Biochemist: The target is a YlxP-like protein from Anaerolineaceae, with the sequence MPVGLLSLQIHLADCHSLKEKRARIQPILHRLHREFNVSTSELDYNDIWKDALLGIACVSNDSIFIRQVFQEIQHFFQRAWPDVEIVDERIEIL

The starting minibinder is MKKYKFKKSSSVERPEYFAFAVLLALYGKPYADAAMKVIRKNPEADANSFVEFLKENLSPEEYEALVKFLEKKGVIEPDEEESQ

Structural biologist: Every structure here, and every gain, loss or neutral effect, is a computational estimate rather than a measurement.

Biochemist: Suppose Y17→L + D33→P + R40→E were present. Would the starting design, our template, become a poorer binder?

Structural biologist: Yes, a poorer one by prediction, with no reliable placement on the target. In the template, binder Y17 on helix 1 lies against target L43, D44 and L53 and hydrogen-bonds to D44. On helix 2, D33 bonds to target S41, and R40 to N46 and the L43 backbone. Leucine lacks the hydroxyl, proline may distort the helix, and glutamate brings negative charge near D44. Any of these could be responsible.

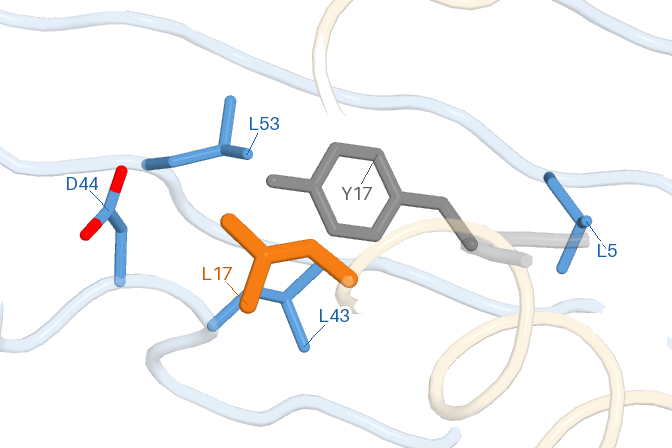
Y17→L beside target L5, L43, D44 and L53, with the old side chain gray, the new one orange and target residues blue. Only one of the repeated predictions is pictured each time, with dashes for its possible hydrogen bonds; only those that persist from model to model count as bonds in the text.

Biochemist: If V12→D + L24→Y + K73→Y were the only differences from the template, would binding remain the same?

Structural biologist: No, predicted binding falls sharply, and the docking becomes uncertain. Binder V12, in a loop, and K73, on helix 4, both rest against target L94, with K73 also bonding to its backbone. L24 on helix 1 covers the target strand at S39, T40 and S41. A charge beside L94 or extra bulk against that strand might hurt, but the effects can't be separated.

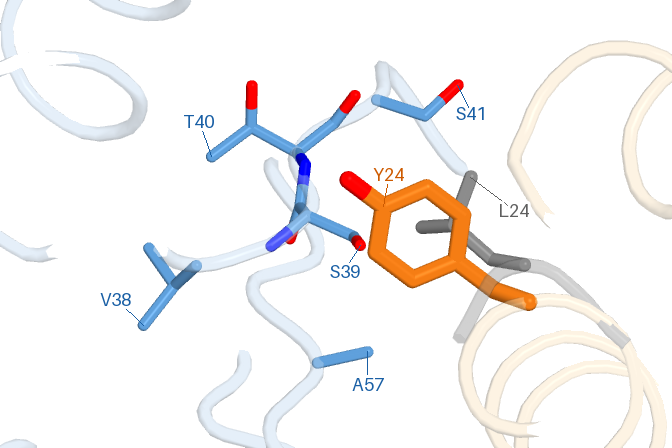
L24→Y, superimposed on the template's pose, with target V38, S39, T40, S41 and A57.

Biochemist: Should R40→K be considered a gain-of-binding variant?

Structural biologist: No, it is predicted to be neutral, so the template stays. Lysine preserves arginine's hydrogen bonds to target N46 and the L43 backbone and adds a salt bridge with D44. Elsewhere, binder K73 reaches the backbone of target M1. The additions bring no clear benefit, and either long, positive side chain seems to serve.

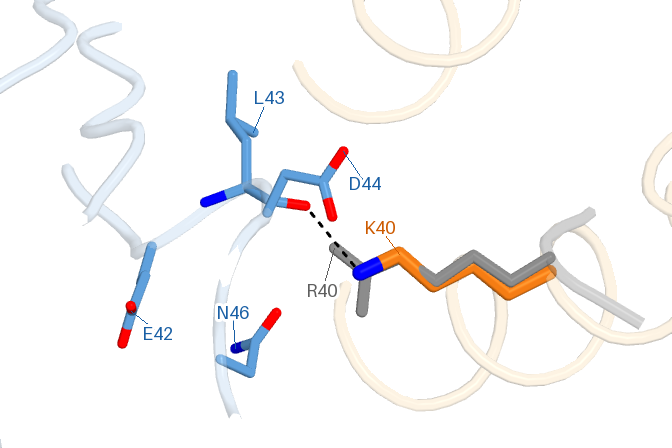
R40→K with target E42, L43, D44 and N46.

Biochemist: Predict the direction in which L24→K shifts affinity for the target.

Structural biologist: Downward; predicted affinity drops steeply, and no dependable complex emerges. Leucine lies against target S39, T40 and S41. Although those residues are polar, covering them with lysine would probably bury a charge without a partner.

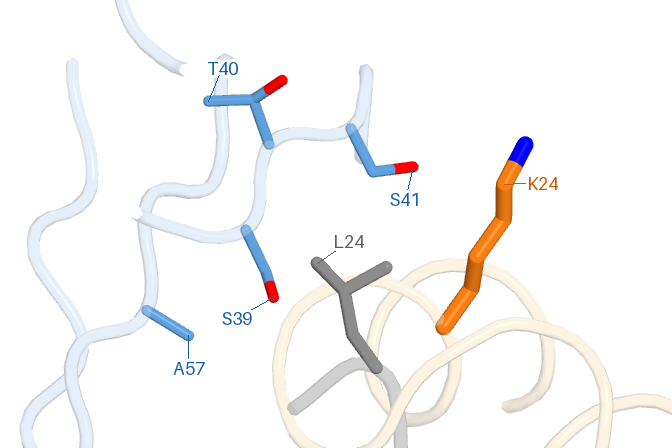
L24→K with target S39, T40, S41 and A57.

Biochemist: Is the A21→S variant worse at binding than the template?

Structural biologist: Yes, far worse in the prediction, with no trustworthy pose. Binder A21 on helix 1 sets its methyl group against target L5. Serine is hardly larger, so I suspect the cost of putting a hydroxyl in a hydrophobic contact, perhaps along with a less stable helix.

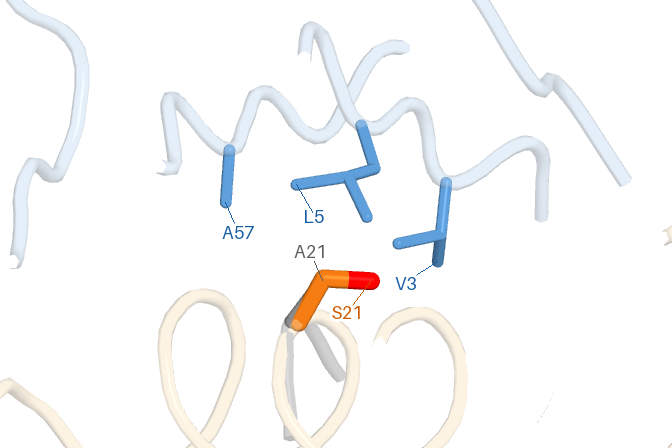
A21→S with target V3, L5 and A57.

Biochemist: Suppose E13→R were present. Would the design become a poorer binder?

Structural biologist: No, it is predicted to be about as good as before, and we keep E13. This binder loop residue forms a salt bridge with target R90 and a backbone hydrogen bond to E92. Arginine loses both and lies against R90 despite their like charges. That packing may compensate, or the salt bridge may contribute little.

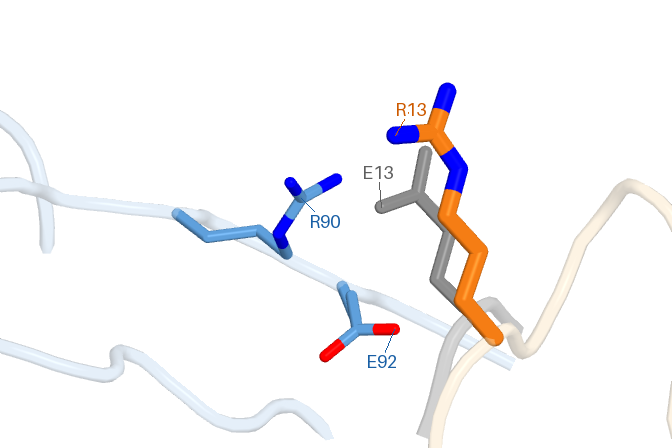
E13→R with target R90 and E92.

Biochemist: If F18→M + A45→N + E56→K were the only differences from the template, would binding remain the same?

Structural biologist: No, predicted binding increases, and this becomes the template. On helix 1, F18 contacts target V3, L5, E92 and L94; the more flexible methionine keeps all but V3. Binder positions 45, in a loop, and 56, on helix 3, have no persistent target contact before or after.

The surroundings shift too. Binder R14 gains a salt bridge with target E92, L24 reaches A57, and V75 meets L94. Meanwhile V12 leaves L94, and the hydrogen bonds from E13 to E92 and from K73 to L94 disappear. This step alone can't assign credit to one substitution.

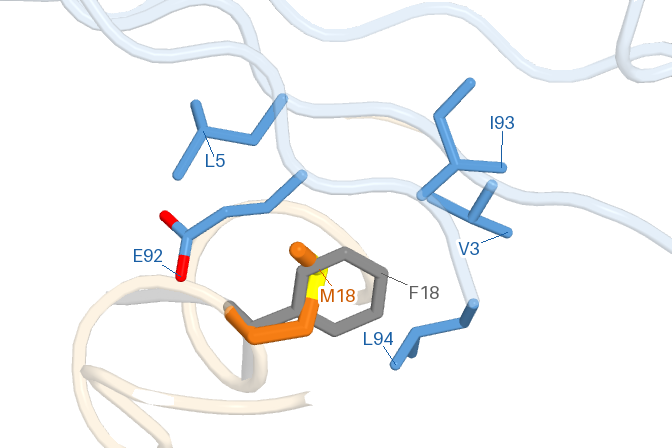
F18→M with target V3, L5, E92, I93 and L94.

Biochemist: Should K29→P be considered a gain-of-binding variant?

Structural biologist: Yes, it is predicted to gain binding, and we carry it forward. Binder K29 bonds to target S41 in the starting design, but in the current template it only grazes T40 and S41, as does proline. Binder L24 gains a backbone hydrogen bond to target S39, while F20 loses contact with S41. Proline near the start of helix 2 may steady the local backbone, an indirect benefit.

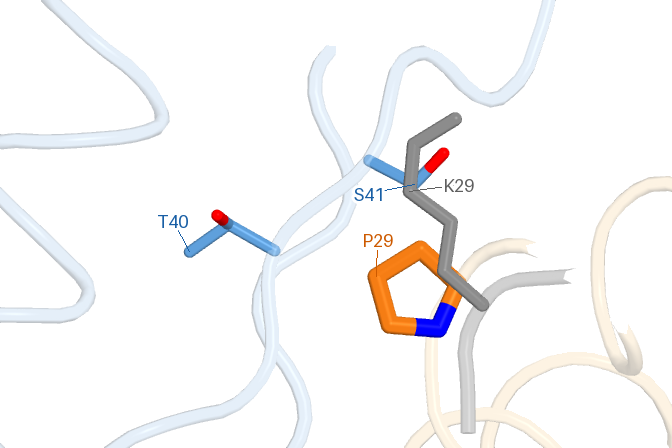
K29→P with target T40 and S41.

Biochemist: Predict the direction in which L24→F shifts affinity.

Structural biologist: Downward, and the predicted drop is large. Phenylalanine still covers target S39, T40, S41 and A57, but the backbone bond to S39 goes. Binder M18 also loses target L5, and R40 loses the salt bridge it has by now formed with D44. The ring probably wedges the surfaces apart. Together with the lysine result, this suggests that both size and hydrophobicity matter here.

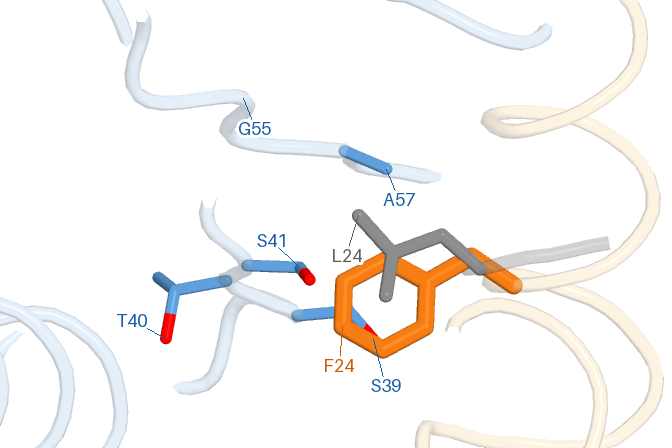
L24→F with target S39, T40, S41, G55 and A57.

Biochemist: Is the M18→F variant worse at binding than the template?

Structural biologist: Yes, it is predicted to be much worse. The restored phenylalanine keeps target E92 and L94 but trades L5 for I93. Binder K73 regains its bond to the L94 backbone, while V75 loses L94. This reversal isolates position 18 and supports a role for methionine in the earlier gain. Phenylalanine does reach L5 in the starting design, so methionine's advantage may lie in adapting to the current packing.

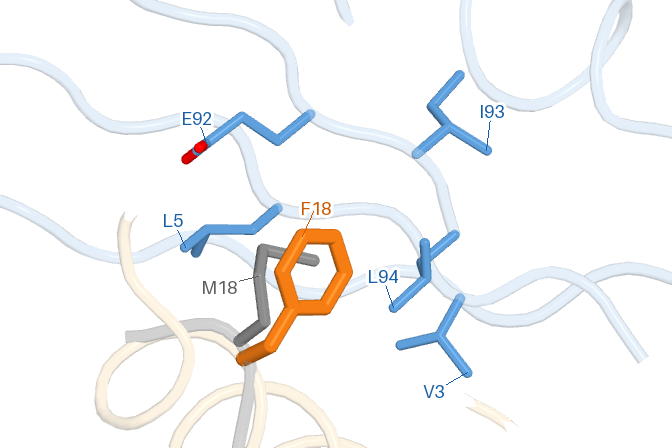
M18→F with target V3, L5, E92, I93 and L94.

Biochemist: Suppose A25→F were present. Would the design become a poorer binder?

Structural biologist: Yes, the prediction is a poorer one. Binder A25 on helix 1 only brushes target V3, S39, A57 and V59. Phenylalanine makes firmer contact with V59, but neighbouring L24 loses its backbone bond to S39. The apparent space may be too shallow for a ring.

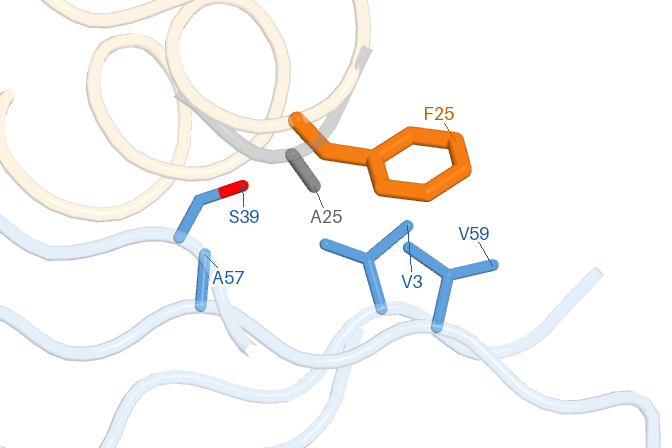
A25→F with target V3, S39, A57 and V59.

Biochemist: If D33→N were the only difference from the template, would binding remain the same?

Structural biologist: No, it is expected to increase, and N33 joins the template. Both side chains hydrogen-bond to target S41, so the contacts don't explain the gain. A neutral amide may be easier to shield from water, or better suited to a target stretch that includes acidic E42 and D44.

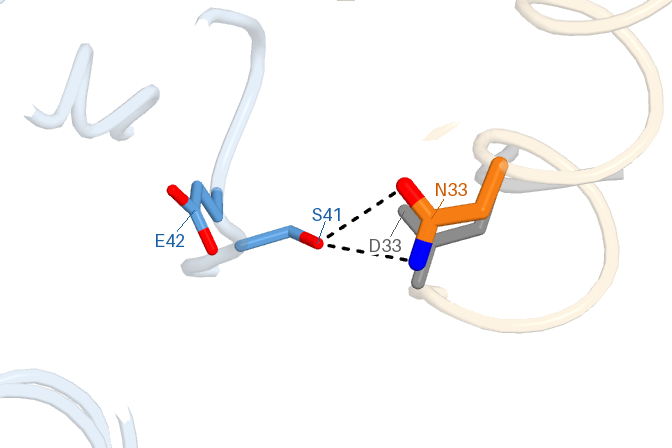
D33→N with target S41 and E42.

Biochemist: Should R14→F be considered a gain-of-binding variant?

Structural biologist: No, it loses a great deal of predicted binding. From its loop, binder R14 hydrogen-bonds to target S7, forms a salt bridge with E92 and lies against the similarly charged R90. Phenylalanine keeps only the R90 packing, though binder E13 recovers its backbone bond to E92. Arginine's polar interactions appear to outweigh any repulsion from R90.

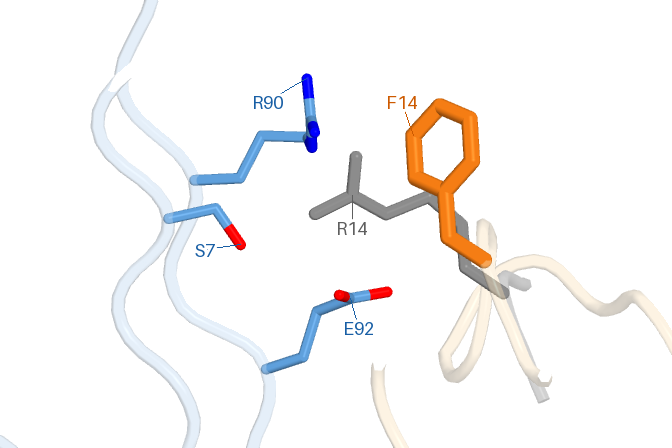
R14→F with target S7, R90 and E92.

Biochemist: Predict the direction in which S11→K + R14→F + E62→T shifts affinity.

Structural biologist: Steeply downward in the prediction, leaving the binder without a reliable position. Neither binder S11, in the loop, nor E62, on helix 4, has a lasting target contact in the template. Losing R14's links to target S7 and E92 could be enough, given the previous step. The other substitutions offer no rescue, but their individual effects are unknown.

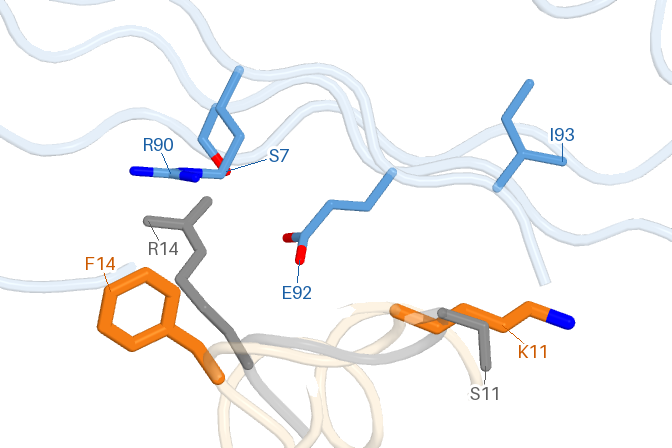
R14→F and S11→K with target S7, R90, E92 and I93.

Biochemist: Is the V22→W + L26→V + V75→M variant worse at binding than the template?

Structural biologist: Yes, far worse as modelled, with no convincing complex. On helix 1, binder V22 sits against target V3 and L26 skims M1, while V75 in the terminal loop contacts L94. Tryptophan could crowd V3, valine is less favorable in a helix, and methionine might fit L94 differently. None can be singled out.

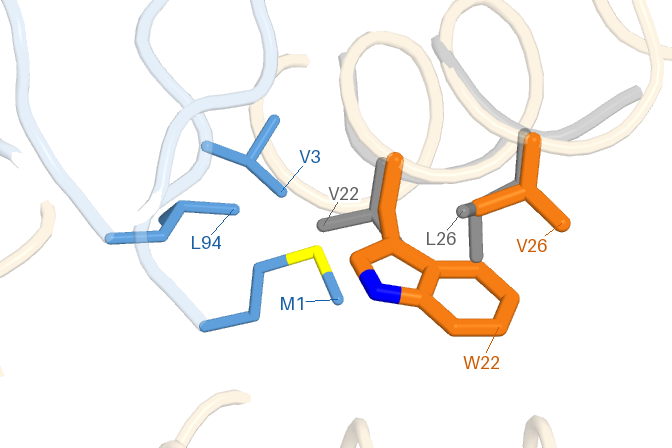
V22→W and L26→V with target M1, V3 and L94.

Biochemist: Suppose L26→A were present. Would the design become a poorer binder?

Structural biologist: Yes, poorer by prediction. Leucine's light touch on target M1 disappears with alanine. So marginal a contact hardly explains the loss; leucine may also support the binder's own fold.

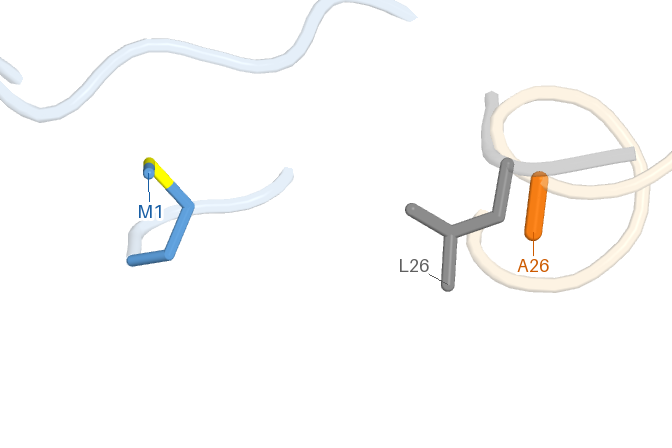
L26→A with target M1.

Biochemist: Which design comes out best overall?

Structural biologist: The template carrying F18→M + K29→P + D33→N + A45→N + E56→K. It is predicted to bind far better than the start, with a confidently modelled interface. Its sequence is MKKYKFKKSSSVERPEYMAFAVLLALYGPPYANAAMKVIRKNPENDANSFVEFLKKNLSPEEYEALVKFLEKKGVIEPDEEESQ

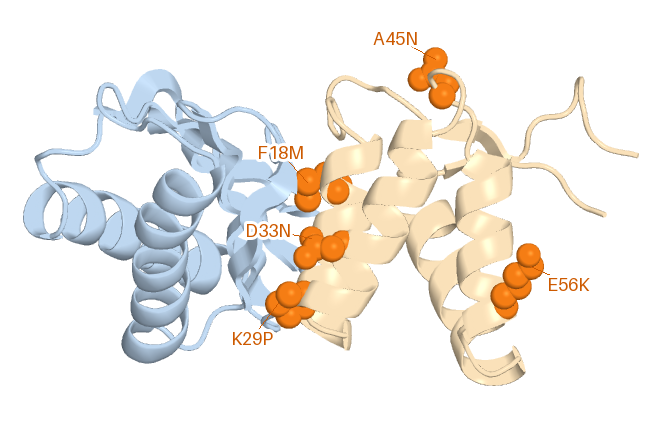
The whole final complex, with the target pale blue, the binder pale orange and side chains that differ from the start as orange spheres.

Biochemist: What does this target want from a binder?

Structural biologist: The predictions favor a helix fitted closely to the target's strands. That means flexible, hydrophobic M18 against target L5, E92 and L94, small nonpolar A21 against L5, and L24 over S39 to S41 and A57. Position 25 does better small, and position 26 prefers leucine to alanine. Binder Y17 and F20 also cover target L43, V22 meets V3, and V12, K73 and V75 surround L94, though none of these is tested alone.

Around that core, they favor R14 reaching target S7 and E92, a neutral hydrogen-bonding N33 at S41, and proline at 29. Arginine or lysine suits position 40 beside target L43 and D44, while position 13 tolerates either charge.

They disfavor phenylalanine at binder positions 14, 18, 24 and 25, lysine at 24 and serine at 21. On this surface, a close fit that preserves neighbouring interactions is predicted to do more for binding than added bulk.